The starting design was a nanobody modelled against a positive regulator of CheA protein activity from Geomicrobium, possibly a single domain of that protein.

Target sequence: MKLLQFIMGGEQYVVDVLAIHSVENIQDITRVPNAPEGVIGVINVRGLMTTIVDVRGNQSEETNAYTKDTRIVLIEDQNDPLGFIVDQTSNVFTIEDQLYHQALEANEQEENRQYSCGVMYIHEQWYTIFDYHSLFRS

Starting nanobody: QVQLQESGGGLVQPGGSLRLSCAASGSTSGINQMGWYRQVPGKERELVATIANDGIMVFADSARGRFTISRGNAKNTVYLQMNNLKPEDTAVYYCWSRDRTLGGRETWGQGTQVTVSS

A model of the two together, with the target as the first chain:
């Protein structure tokens, strides 16, 4: 399987490439009045209105912290895509499927940080496995 | 066939350290992962840490930062360095290996007791 590496809040993450709809450059996010908690706003991706979720709990107030490396990662879902903001994306790792599943199983009984479902050590660096399913809870 | 022999378990006080060792013998050329699981009485075995031939490691989150896994030069030996041990680390620790040949066959050691008590 393939994992996309990204940095969010100075921390290293990986996410299943098959879960990714697209990776977009940062753009102006339209605020939605009275949006639910955890929603930064919406963007238009080639005619598709996409909700941007605040996965760190403070991203709605950090618009001036964006750089040319800032990306919006859009996650595939059955109904509506969701996006979240990352500091940058970088490598794609190819790993054996069983290593990823082993890491998930090792942590399924743990109290997880929000949006974390495991950890792996790849090429001399620690990575948190991003729990993209948590974007769609509730 | 693969045989796994653990050593290094014992009794230690909270905050202490232990190093577990496991040696593989027999038909070891197909082994692609080695590592450690543990079992507390009345619970299922759980992964502690594994290391693949290419150096990719998998850890339980509870072990990250306190435990270190490594392999010997011949890659038939795996070590678990356990630091800052806590009473909840008390378990039987099993060496584990997986062969990448047909079926991904797993092999288990007989286990070594680790007890963390004041």
């Amino acid at each position: 399987m393939k994992l996309l590496q990204f940095i969010m809040g100075g921390e290293q993450y990986v996410v299943d490439v098959l879960a990714i709809h697209s990776v977009e450059n940062i753009q102006d996010i339209t605020r939605v009045p009275n949006a639910p908690e955890g929603v930064i706003g919406v963007i238009n991706v080639r005619g598709l209105m996409t909700t941007i979720v605040d996965v760190r709990g403070n991203q709605s107030e950090e618009t001036n912290a964006y750089t040319k490396d800032t990306r919006i990662v859009l996650i595939e879902d059955q109904n509506d895509p969701l996006g979240f903001i990352v500091d940058q994306t970088s490598n794609v790792f190819t790993i054996e499927d069983q290593l990823y599943h082993q890491a998930l199983e090792a942590n399924e009984q743990e109290e997880n940080r929000q949006y974390s479902c495991g950890v792996m050590y790849i090429h001399e660096q620690w990575y948190t496995i991003f729990d993209y399913h948590s974007l769609f809870r509730s | 066939q693969v045989q796994l022999q653990e050593s290094g378990g014992g009794l230690v006080q909270p905050g202490g350290s232990l190093r577990l060792s496991c040696a593989a013998s027999g038909s070891t050329s197909g082994i692609n992962q080695m590592g450690w699981y543990r079992q507390v009485p009345g619970k299922e075995r759980e992964l502690v840490a594994t290391i693949a031939n290419d150096g990719i490691m998998v850890f339980a989150d509870s072990a990250r930062g306190r435990f270190t896994i490594s392999r010997g030069n011949a890659k038939n030996t795996v070590y678990l360095q356990m630091n800052n041990l806590k009473p909840e680390d008390t378990a039987v620790y099993y060496c584990w290996s997986r062969d990448r040949t047909l079926g991904g066959r797993e092999t288990w050691g007989q286990g070594t007791q680790v007890t963390v008590s004041s």

Residues are numbered sequentially along each chain, without an antibody numbering scheme. The nanobody lay across a target helix bearing Leu99 and Gln102, with its CDR2 running beside the strand bearing Tyr121. CDR1, CDR3 and several framework residues completed the site. All structures and binding effects here were calculated, and only experiments could confirm them.

The first step combined V58T, F59L and R98S. Binder Val58 had rested on target Gln102 and Ala103, binder Phe59 on target Trp126, and binder Arg98 had formed a salt bridge with target Glu96. The result was a large predicted loss, with no reliable pose. Added polarity, a missing ring and a missing charge could each have contributed.

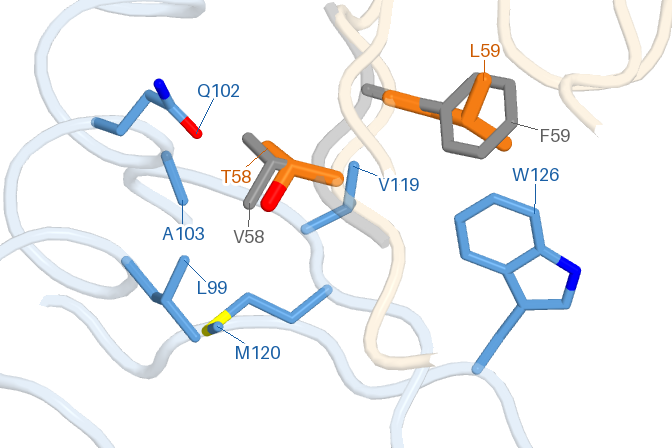
V58T and F59L laid onto the parent's pose near target Gln102, Ala103 and Trp126, with old side chains gray, new ones orange and target residues blue. Throughout, dashed lines are the polar contacts of just the one model drawn; only those that persist from model to model count as bonds in the text.

Next came I56L and W96F. In the binder, Ile56 had nestled among target Ile95, Leu99 and Ile122, while Trp96 only grazed target Gln102. Predicted affinity was far lower, and the complex could not be placed with confidence. Leucine branches farther from the backbone than isoleucine and may have fitted this hydrophobic patch poorly, though the smaller ring at 96 could also have mattered.

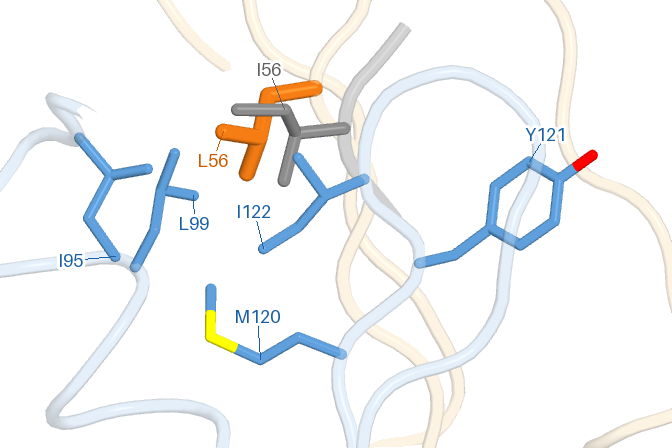
I56L beside target Ile95, Leu99 and Ile122.

I56L was then joined by N32Y and F59H, replacing a CDR1 asparagine that brushed target Glu96 and the phenylalanine on target Trp126. This variant came out far behind in the prediction. No dependable pose emerged to show which substitution was responsible.

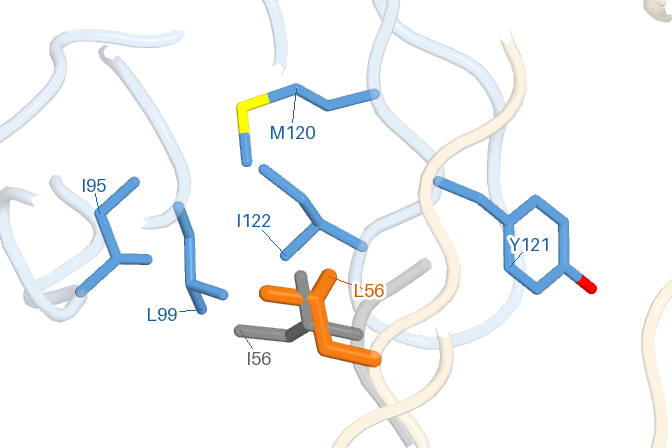
I56L laid onto the parent's pose near target Ile95, Leu99 and Ile122.

The following step made only I56L and F59H, at the same two hydrophobic contacts. The pair was predicted to weaken binding greatly, again leaving the pose uncertain. Tyr32 was therefore not needed for such a loss, which pointed to the reshaped side chain at 56, the more polar ring at 59, or both.

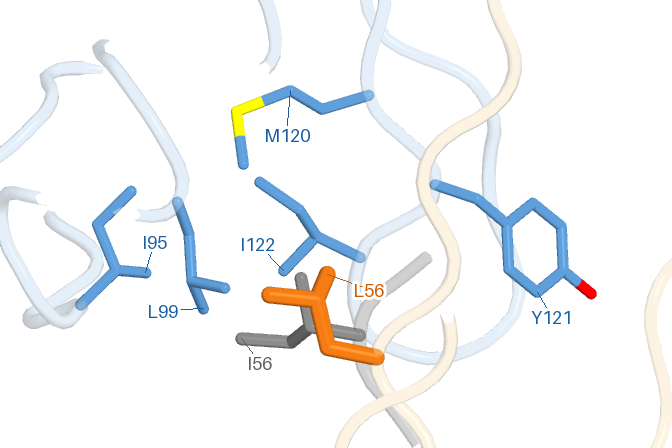
I56L, from the variant with F59H, laid onto the parent's pose near target Leu99, Met120 and Ile122.

Q33L, T50Q and M57I followed. Binder Gln33 and Thr50 had both hydrogen-bonded to target Gln102, and binder Met57 had lain against target Tyr121, the two also bonding backbone to backbone. Predicted affinity fell steeply, and no convincing complex was found. A longer residue at 50 may have crowded the helix, but the three effects could not be separated.

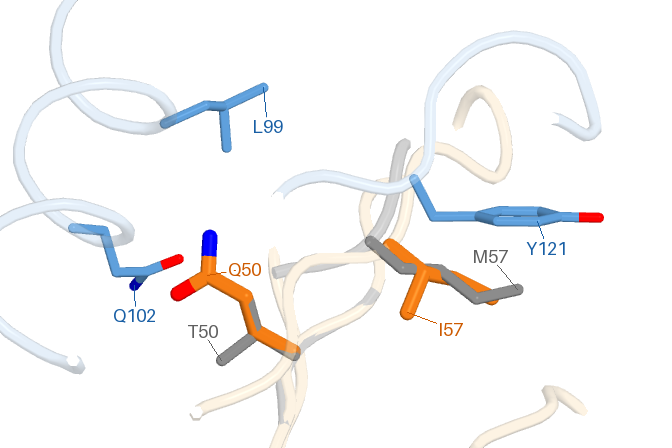
M57I and T50Q laid onto the parent's pose near target Leu99, Gln102 and Tyr121.

A52Y and V58F changed two CDR2 residues facing the target helix, the alanine at Leu99 and the valine at Gln102 and Ala103. A large predicted loss followed, without a trustworthy pose. There was probably too little room for two aromatic rings where small side chains had sat.

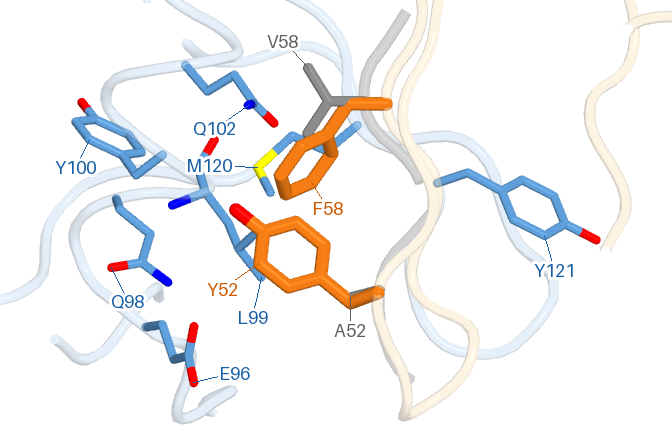
V58F and A52Y laid onto the parent's pose near target Leu99, Gln102 and Met120.

The next step paired G55D with T101I. Binder Gly55 had skimmed target Tyr121, and Thr101 in CDR3 had no lasting contact. Predicted affinity was essentially unchanged. The new residues stayed just as peripheral, which likely explained the tolerance, and the starting design remained the parent sequence.

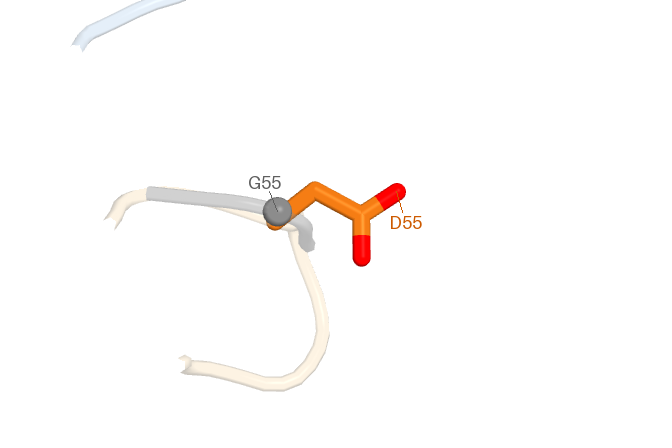
G55D, with no target residue near enough to be drawn.

G55D returned alongside Q33S and D99E. Binder Gln33 had touched target Leu99 as well as bonding to Gln102, whereas binder Asp99 had no regular partner. The variant came out behind in the prediction. Ser33 lost the hydrogen bond and scarcely reached Leu99, while the other two positions kept their marginal roles, so the shorter side chain at 33 was the likeliest cause.

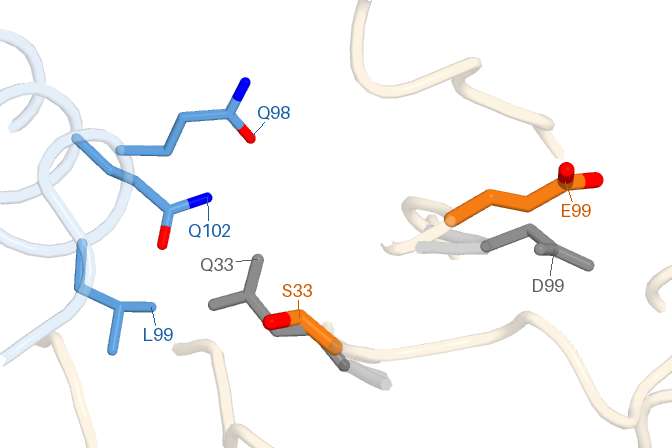
Q33S and D99E, with target Gln98, Leu99 and Gln102.

I56M and F59Y revisited the binder's isoleucine in the hydrophobic patch and its phenylalanine on target Trp126. They were predicted to weaken binding severely, and the pose was unresolved. A flexible methionine or an added hydroxyl may have disturbed a close fit, conservative as both substitutions were.

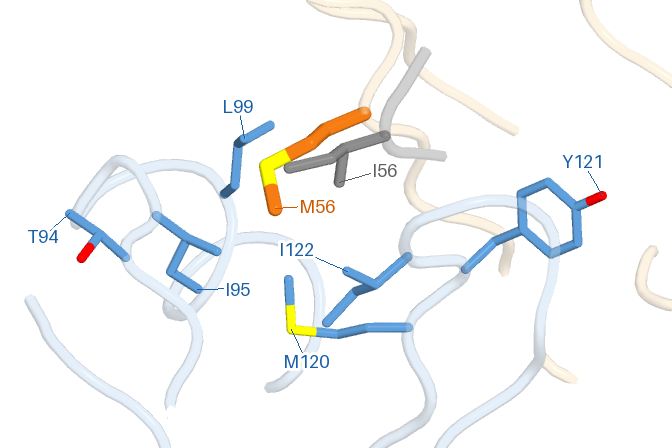
I56M beside target Ile95, Leu99 and Ile122.

G55D was then combined with M57W, so that both altered binder residues bordered target Tyr121. This brought a predicted gain, and the variant became the parent sequence. Trp57 kept the backbone hydrogen bond and spanned target Tyr121 and Trp126, while Asp55 lightly touched target Tyr121 and His123. In the framework, binder Asp61 gained contact with target Val119, and binder Ser62 bonded to target Glu110. The broad indole plausibly helped, although it was not tested without Asp55.

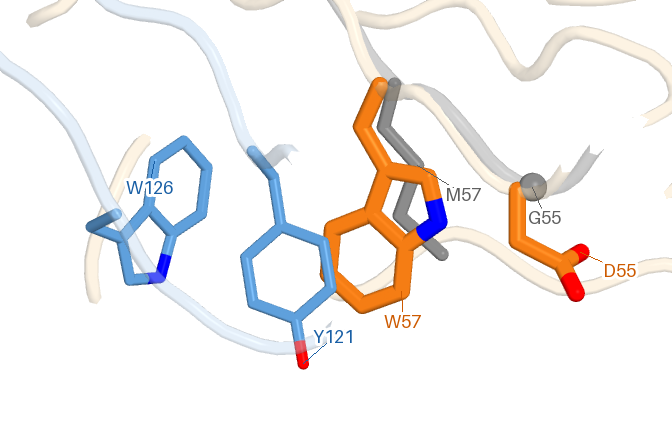
M57W and G55D, with target Tyr121 and Trp126.

On this background came Q33L and G104R. Binder Gln33 had still been bonded to target Gln102, and Gly104 in CDR3 had no steady contact. Predicted affinity was lower. Leu33 lay against target Glu96, Gln98 and Leu99, and Arg104 found no partner. Binder Thr50 and Val58 added contacts, but Trp57 left target Trp126, and binder Leu47 and Ala52 each lost a contact with the helix. The nanobody seemed to have shifted in a way that suited the tryptophan less well.

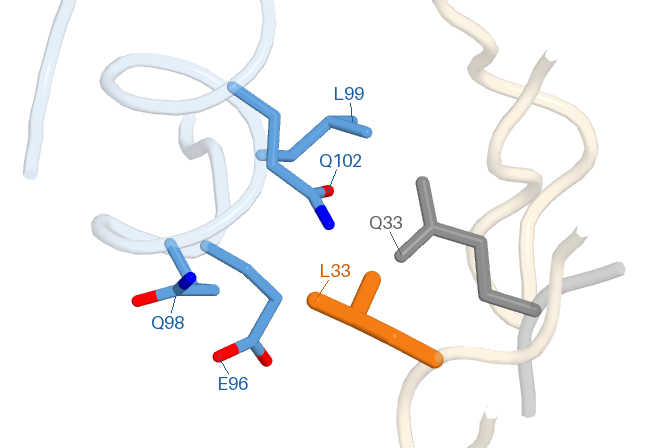
Q33L among target Glu96, Gln98, Leu99 and Gln102.

V58L and R100T were tried next. In the parent sequence, Val58 fitted against target Leu99, Gln102 and Ala103, and Arg100 just reached target Glu96. The predicted loss was large. Leu58 exchanged Ala103 for target Met120, and Thr100 made no stable contact. Binder Thr50 also lost its bond to target Gln102, and binder Ile56 its contact with target Ile95, suggesting that the longer leucine had pushed CDR2 out of position.

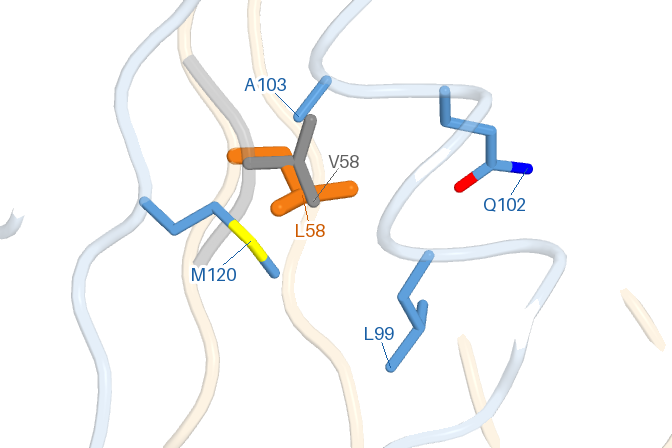
V58L among target Leu99, Gln102, Ala103 and Met120.

N32D and Q33H altered the CDR1 neighbors that grazed target Glu96 and bonded to target Gln102, respectively. The variant fell far behind in the prediction and had no credible pose. Repulsion between the new aspartate and Glu96 was one possible reason, and an ill-fitting histidine ring another.

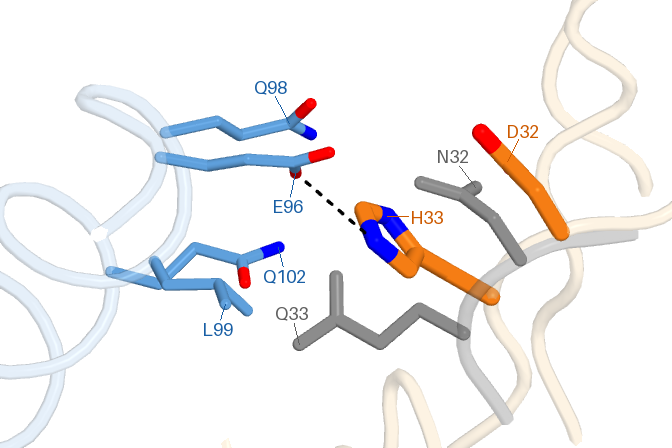
Q33H and N32D near target Glu96, Gln98, Leu99 and Gln102.

T50E and W57F replaced the binder's threonine bonded to target Gln102 and its tryptophan lying across target Tyr121 and Trp126. Predicted affinity was much lower, with no well-defined complex. Glutamate may have forced a long, charged side chain into a confined space, although the phenylalanine's share was unknown.

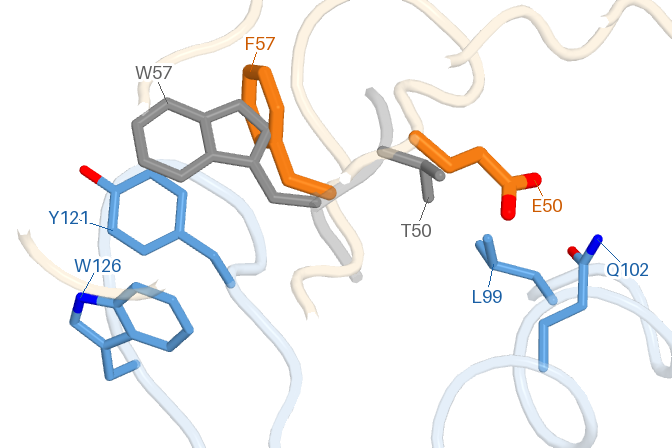
W57F and T50E near target Gln102, Tyr121 and Trp126.

Another step made Q33L, W57M and G104R, changing the binder's glutamine at target Gln102, its tryptophan on the two target aromatics and its uninvolved glycine. This variant came out ahead in the prediction and became the parent sequence. Leu33 again covered target Glu96, Gln98 and Leu99, Met57 kept the backbone bond and side-chain contact with target Tyr121, and Arg104 remained unengaged. Binder Asn32 and Thr50 gained contacts, while Ala52 and Asp61 lost some.

Only position 57 distinguished this variant from the earlier one carrying Q33L and G104R, so methionine was favored over tryptophan in that setting. Its flexibility may have better accommodated the arrangement around Leu33.

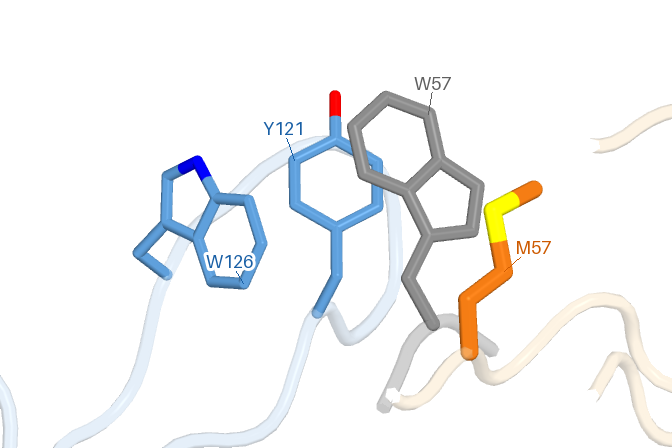
W57M beside target Tyr121 and Trp126.

L33G and R98N followed. Binder Leu33 had covered three target residues, and binder Arg98 had leaned on target Gln98. The pair was predicted to weaken binding sharply. Asn98 kept that contact and added a hydrogen bond, but Gly33 made no steady contact, and binder Asn32 and Thr50 came away from target Glu96 and Leu99, respectively. One new bond apparently could not offset the gap left by the leucine.

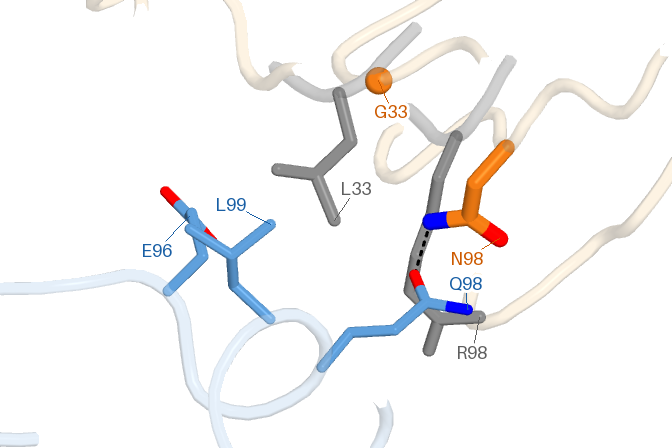
L33G and R98N near target Glu96, Gln98 and Leu99.

The best design was thus the one carrying Q33L, G55D and G104R, with the original Met57 restored. Its interface was modelled with confidence, and its predicted affinity was far higher than at the start.

Final nanobody: QVQLQESGGGLVQPGGSLRLSCAASGSTSGINLMGWYRQVPGKERELVATIANDDIMVFADSARGRFTISRGNAKNTVYLQMNNLKPEDTAVYYCWSRDRTLGRRETWGQGTQVTVSS

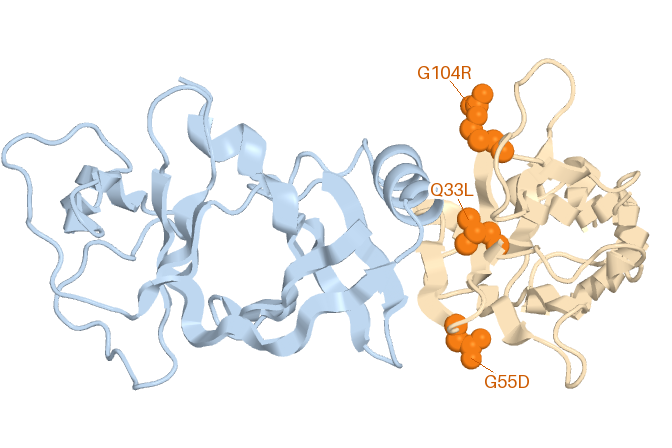
The final complex, with the target pale blue, the binder pale orange and side chains that differ from the start as orange spheres.

Overall, the predictions favored a close, largely nonpolar fit around target Leu99, supplied by binder Leu33, Thr50, Ile56 and Val58, with Ile56 also reaching target Ile122. Binder Thr50 and Tyr37 provided hydrogen bonds to target Gln102. Along the target strands, the favored arrangement was a backbone bond from binder position 57 to Tyr121, with binder Phe59 resting on Trp126. At the edges, binder Asn32 bonded to target Glu96, Arg64 paired with target Glu110, and Arg98 lay on target Gln98.

Positions 33 and 57 were best chosen together, with leucine and methionine the preferred pair, while the contributions of Asp55 and Arg104 were never isolated. The predictions argued against very small residues at 33, longer ones at 50 or 58, an acid at 32, and even conservative replacements of Ile56 or Phe59, although each of these warnings came from substitutions made in combination.